The binder, a 69-residue minibinder, covered a patch of helix and loop on a cytochrome c from Bacteria candidate phyla.

Target sequence: MRGSGGRRAVTRRGAVAGRLLVLLVAALASDGAGADATAQSQIARGRALYVQYCFACHLPGSVGPELTREVLAGMGTARNLFNFIRTAMPQNAPGSLTDQEYWDILAHMLVEAGLLPAEMRPGPETADSIRLAP

Starting binder: DRRERIRKKFRKDLKKFKERMKDIKKMSKDELRKLARELTKLAKKYPDVEEGPEEIIEFAEQLARELRQ

Folding the sequences together gives this model.
């Protein structure tokens, strides 16, 4: 039982991976940690922006449609979704956010809907390759 | 400093909001949507509080779940 409390999967300095709690699966906790942290930071920024600008209008019964998996997948690609929200949203101030803020919001929406792996970073370079198929 | 005063104001407002969240099971759907609009205003009022988004997002998720019932 000694591994539970004492192991603590705790911080090991000397690695810039930033994640230390799963050294037991070292064969699996490898190069992805850095990219995963960057993608997670994008998702976190997007969630905050979504609450600030999108959330109230897109709740069930509100003025905007609920942003379900099916609605988002209907946009086809991340490019199409980005172009739409960048030009049309928020409806009371279309285009008022930066391009990066729209990519951050898009990351949150797609991960939340199960349309994007949490490790993937949507942006100008990946926009056409991220397919939103049901 | 000024940053600390802002964080204290945020926590005070968040605590008041948290008390209202205790009653969401009793709220009508229109009341829930109004509370969600108030949450969005709270999020906009304190954009620079680093630890602020996590608790706000948790409340947003609770409100969304309640509205979907």

The binder's second helix lay along target V51, Q52, Y53 and F55 and reached P60 and G61 in a loop. Its third helix met target R47, A48, F55, L59, P60 and E66. All structures were modeled, and every statement about binding is a prediction from those models, not a measurement. Replacements were made in the binder, and each design was compared with the current lead, initially the starting sequence.

## Design 1: T40S

T40S, in the second helix, was computed to be strongly favorable. Serine kept threonine's hydrogen bond to the backbone of target V51 but gave up its contact with Q52, which binder A43 now touched. Removing the methyl group may have let the helix settle better while preserving the hydroxyl. This design became the current lead.

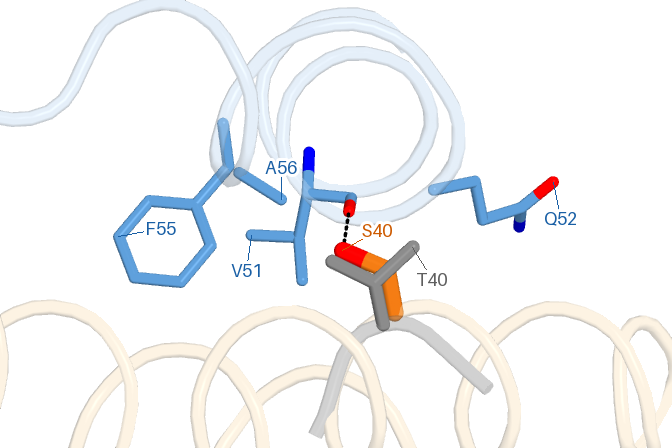
T40S near target V51, Q52, F55 and A56, with the old side chain gray, the new one orange and target residues blue. Each close-up shows one of several predicted models, with close polar atoms joined by dashes; the text follows the consensus of the predictions, so the two can differ.

## Design 2: A36I

A36I, one turn earlier, was predicted to be highly deleterious. Alanine had rested against the ring of target F55, whereas the isoleucine variant could not be placed reliably on the target. The space probably could not admit a branched side chain.

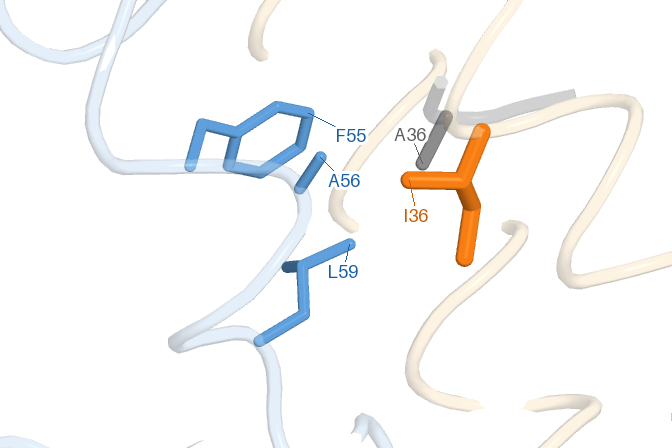
A36I beside target F55, A56 and L59.

## Design 3: I57V

In the third helix, I57V was predicted to be neutral. Both side chains lay against target R47, so the extra carbon of isoleucine apparently added little. The current lead kept I57.

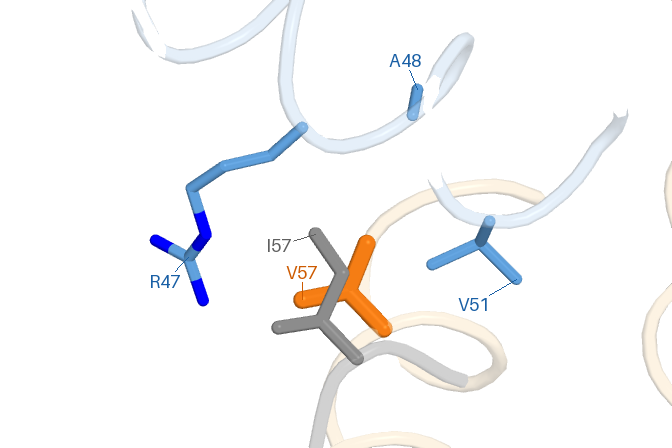
I57V with target R47, A48 and V51.

## Design 4: S40D

S40D was expected to hurt binding severely. Aspartate touched target A56 but lost the hydrogen bond to V51, plausibly because a carboxylate cannot donate one to a backbone carbonyl. Binder A43 and K44 also lost their contacts with target Q52 and Y53. New third-helix contacts, including a salt bridge from binder E54 to target R47, did not compensate.

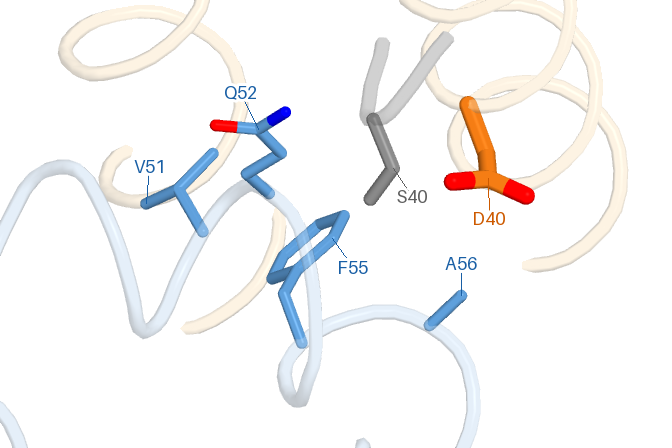
S40D amid target V51, Q52, F55 and A56.

## Design 5: E61D and L67F

Together, E61D and L67F were computed to be strongly unfavorable. In the current lead, binder E61 formed a salt bridge with target R47, but the shorter aspartate made no stable contact. Phenylalanine retained leucine's contacts with target L59 and P60 and added G61, while binder R33 lost its hold on P60 and G61. The ring may have crowded R33 away from the loop.

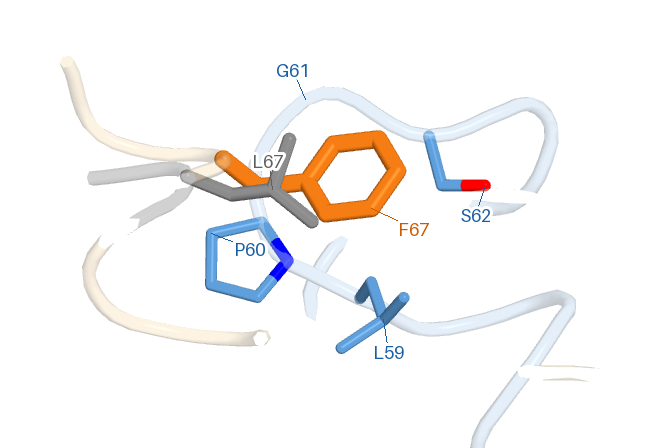
L67F at target L59, P60, G61 and S62.

## Design 6: R33N and A60L

A large deleterious effect was predicted for R33N with A60L. Binder R33 had hydrogen-bonded to the backbone of target P60, and binder A60 had sat against F55. The variant yielded no dependable model of the complex. Asparagine may have been too short, leucine too bulky, or both.

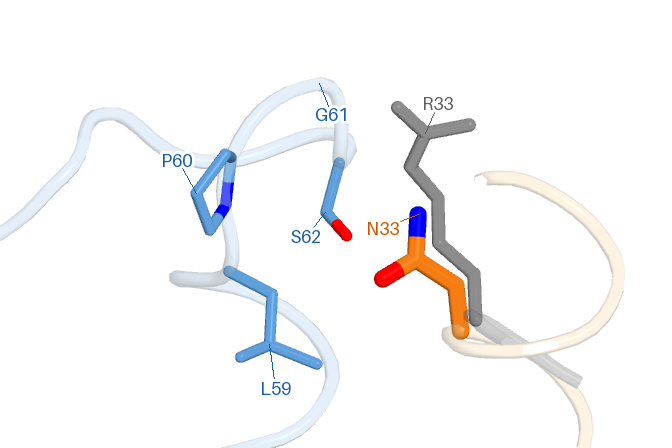
R33N near target L59, P60, G61 and S62, with the variant laid onto the earlier design's pose.

## Design 7: K44Y

K44Y, in the second helix, was expected to hurt considerably. Lysine had stretched across target Q52 and Y53, whereas tyrosine touched only Y53. A rigid, uncharged ring seemed a poor substitute for a flexible, basic chain.

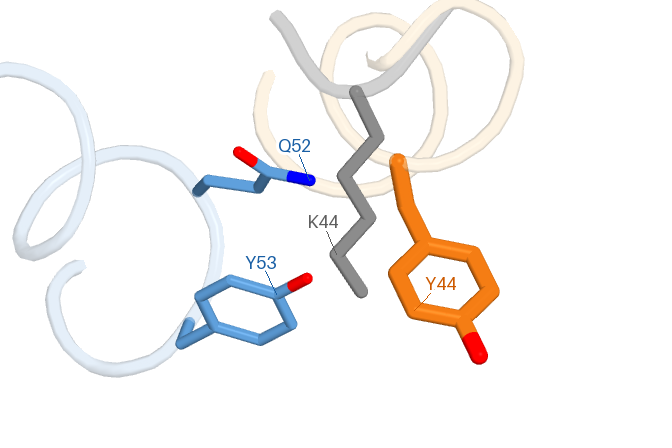
K44Y facing target Q52 and Y53.

## Design 8: A64I

A64I was computed to make little difference. This third-helix alanine only grazed target F55 and L59, and isoleucine made fuller contact with F55. The position evidently had room, but filling it brought no predicted gain, and alanine was retained.

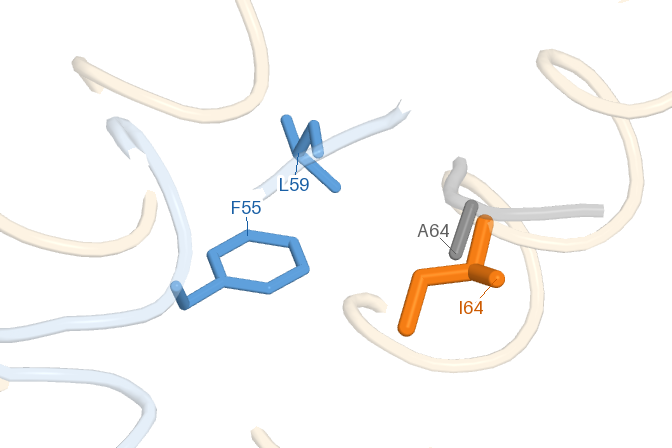
A64I next to target F55 and L59.

## Design 9: K44E and A60E

The pairing of K44E and A60E was predicted to be highly deleterious, and its position on the target was uncertain. One replacement reversed the charge beside target Q52 and Y53, and the other put a carboxylate by the nonpolar ring of F55. Either could have been responsible.

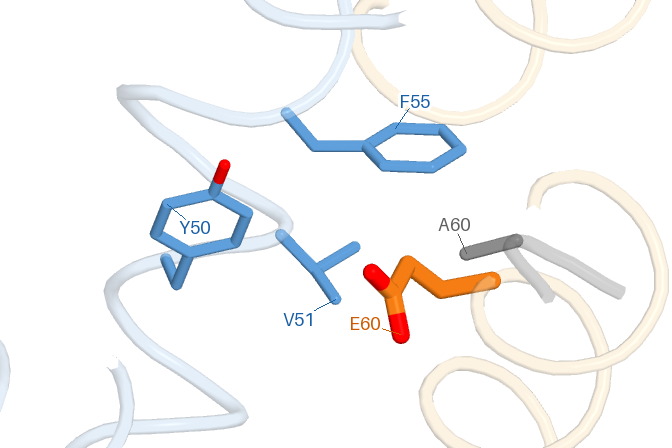
A60E with target Y50, V51 and F55.

## Design 10: E61D and L67I

E61D combined with L67I was expected to help. Aspartate preserved the salt bridge to target R47, and isoleucine, like leucine, lay against target L59 and P60, so the contacts did not explain the gain. Neither replacement was tested alone. This design differed from design 5 only at binder position 67, however, showing a predicted preference for isoleucine over phenylalanine there. Both replacements entered the current lead.

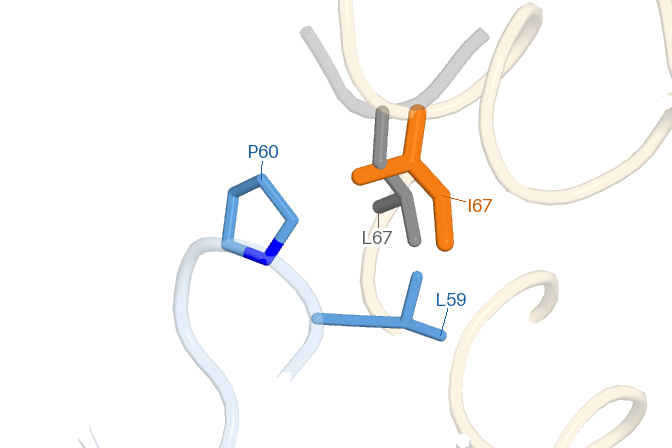
L67I beside target L59 and P60.

## Design 11: I57V

On this new background, I57V was predicted to be neutral. Isoleucine now touched target R47 and A48, while valine reached only R47. A new contact between binder L39 and target V51 may have offset the loss. I57 stayed.

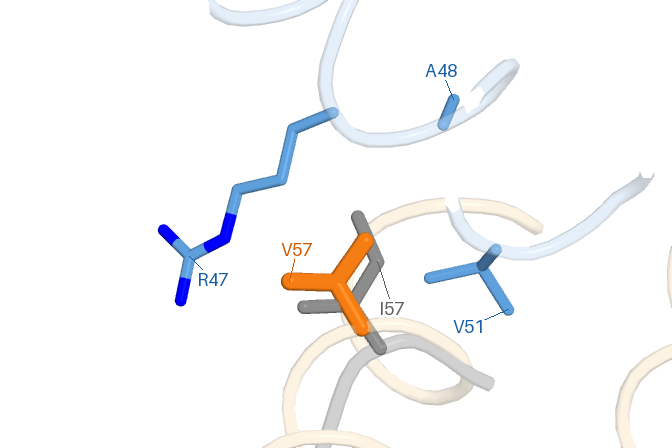
I57V near target R47, A48 and V51.

## Design 12: A36P

A36P was computed to be very unfavorable. Proline kept the contact with target F55 and added A56 and L59, but binder R33 lost its hydrogen bond to target P60, R37 left target A56, and I67 left target L59. Proline lacks the amide hydrogen that a helix relies on, and its ring may have disturbed this close fit.

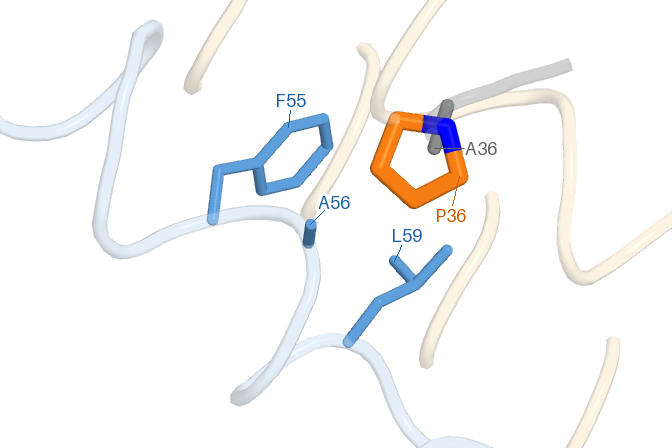
A36P among target F55, A56 and L59.

## Design 13: K44R

K44R was predicted to be beneficial. Arginine kept both of lysine's contacts, with target Q52 and Y53, and added a hydrogen bond to the Q52 backbone. Its longer reach and additional donor groups probably made that bond possible. The replacement was carried into the current lead.

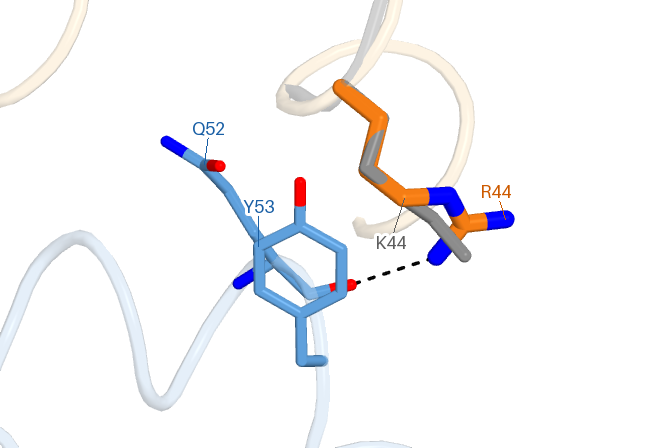
K44R at target Q52 and Y53, with the old binder laid onto the new pose.

## Design 14: A36Y

A36Y was expected to hurt greatly. With tyrosine in place of the alanine facing target F55, no trustworthy binding arrangement emerged. As with isoleucine and proline, the result suggested little room for anything beyond a methyl group.

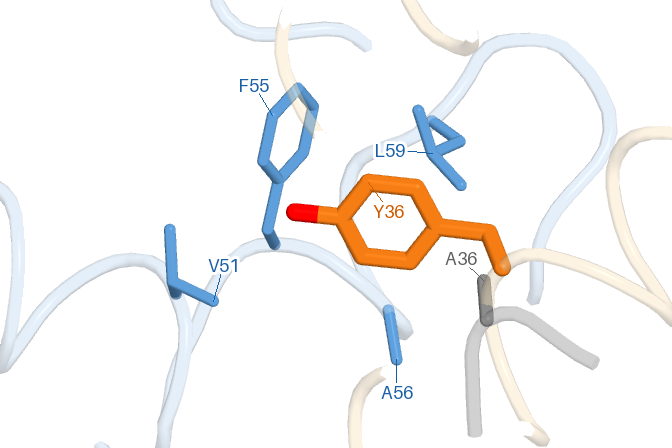
A36Y with target V51, F55, A56 and L59.

## Design 15: A60K and R68N

A60K with R68N was computed to be unfavorable. Lysine maintained alanine's contacts with target V51 and F55. Binder R68 had lain against target P60 and formed a salt bridge with E66, but asparagine only brushed them. The bridge from binder D61 to target R47 also disappeared. Losing both ion pairs was a plausible cause, although the two replacements could not be judged separately.

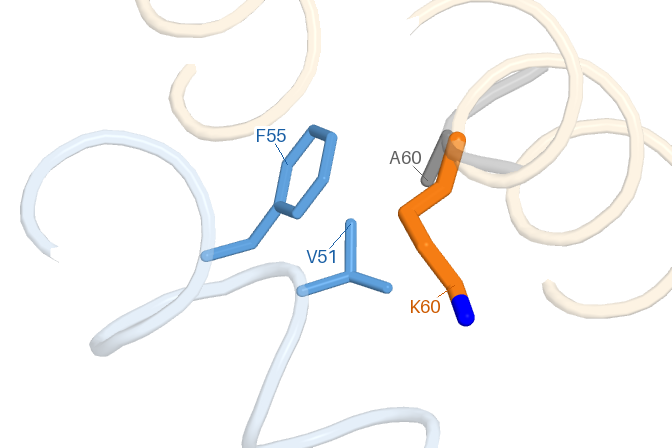
A60K against target V51 and F55.

## Design 16: E38D and P53K

E38D and P53K together were predicted to be neutral. Neither acid at binder position 38 engaged the target consistently. Lysine gave up the contact between binder P53 and target A48, which therefore appeared dispensable. Neither replacement was kept.

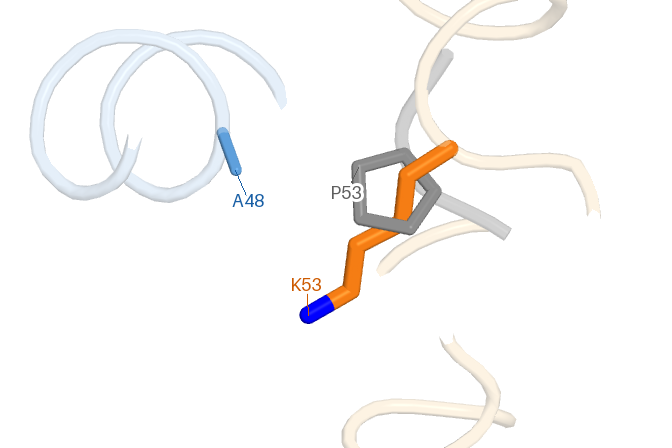
P53K near target A48.

## Design 17: A64P

A64P was expected to hurt. Proline pressed more closely than alanine on target F55 and L59, and binder L63 also met F55. However, binder P53 lost target A48, and binder A60 lost target V51. Since isoleucine had been tolerated here, distortion of the third helix was a likelier cause than size.

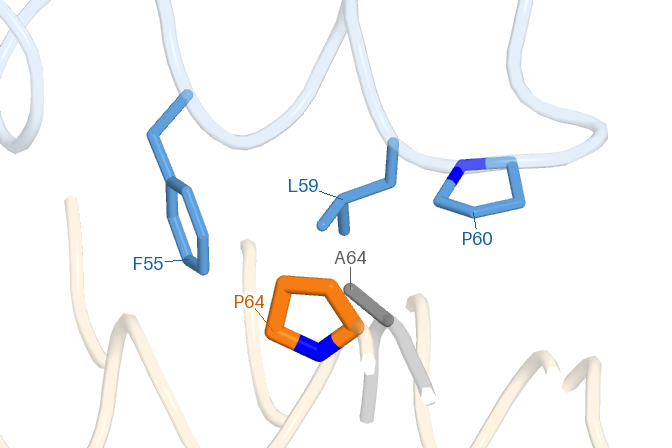
A64P beside target F55, L59 and P60.

## Design 18: I57V

With R44 now present in the binder, I57V was computed to leave binding essentially unchanged. Valine again held the contact with target R47 and dropped that with A48. The current lead retained isoleucine.

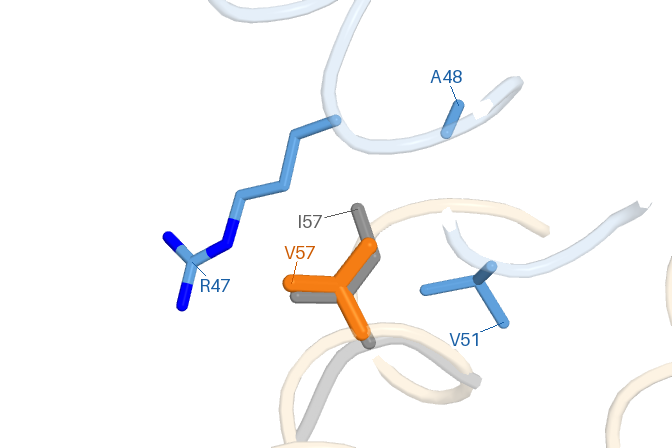
I57V facing target R47, A48 and V51.

## The final design

Design 13 was the best overall, carrying T40S, K44R, E61D and L67I. It was predicted to bind far better than the starting binder, and its interface was modeled with confidence.

Final binder: DRRERIRKKFRKDLKKFKERMKDIKKMSKDELRKLARELSKLARKYPDVEEGPEEIIEFADQLAREIRQ

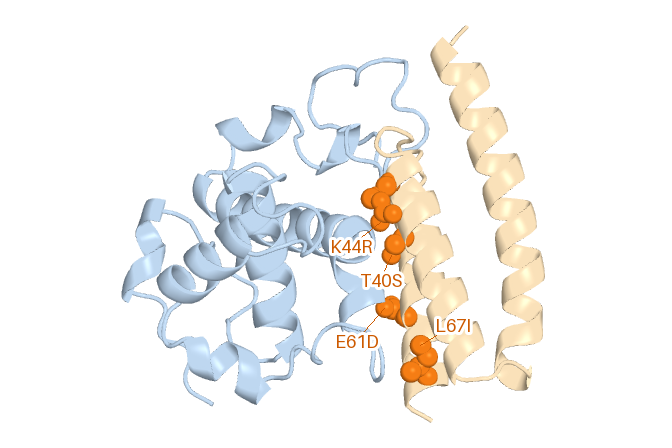
The final complex, with the target pale blue, the binder pale orange and the side chains that differ from the start as orange spheres.

## What the target wants from a binder

The predictions favored small residues where the binder's second helix ran closest to the target: alanine at 36 against target F55, and serine at 40 for a hydrogen bond to the V51 backbone. At binder position 44, they favored arginine, which spanned target Q52 and Y53 and bonded to the Q52 backbone.

In the third helix, the preferred combination was aspartate at 61, paired with target R47, and isoleucine at 67, against target L59 and P60. Binder R33 at the target P60 backbone, A60 against target V51 and F55, and R68 opposite target E66 appeared worth keeping, although each was changed only alongside another residue. Binder position 57 accepted isoleucine or valine, 64 accepted alanine or isoleucine, and 38 and 53 tolerated the pair of replacements tried.

The models argued against larger side chains at binder position 36, aspartate at 40, aromatic rings at 44 or 67, and proline at 36 or 64. Added contacts were not enough in themselves, and those that came at the expense of a backbone hydrogen bond accompanied large losses in predicted binding.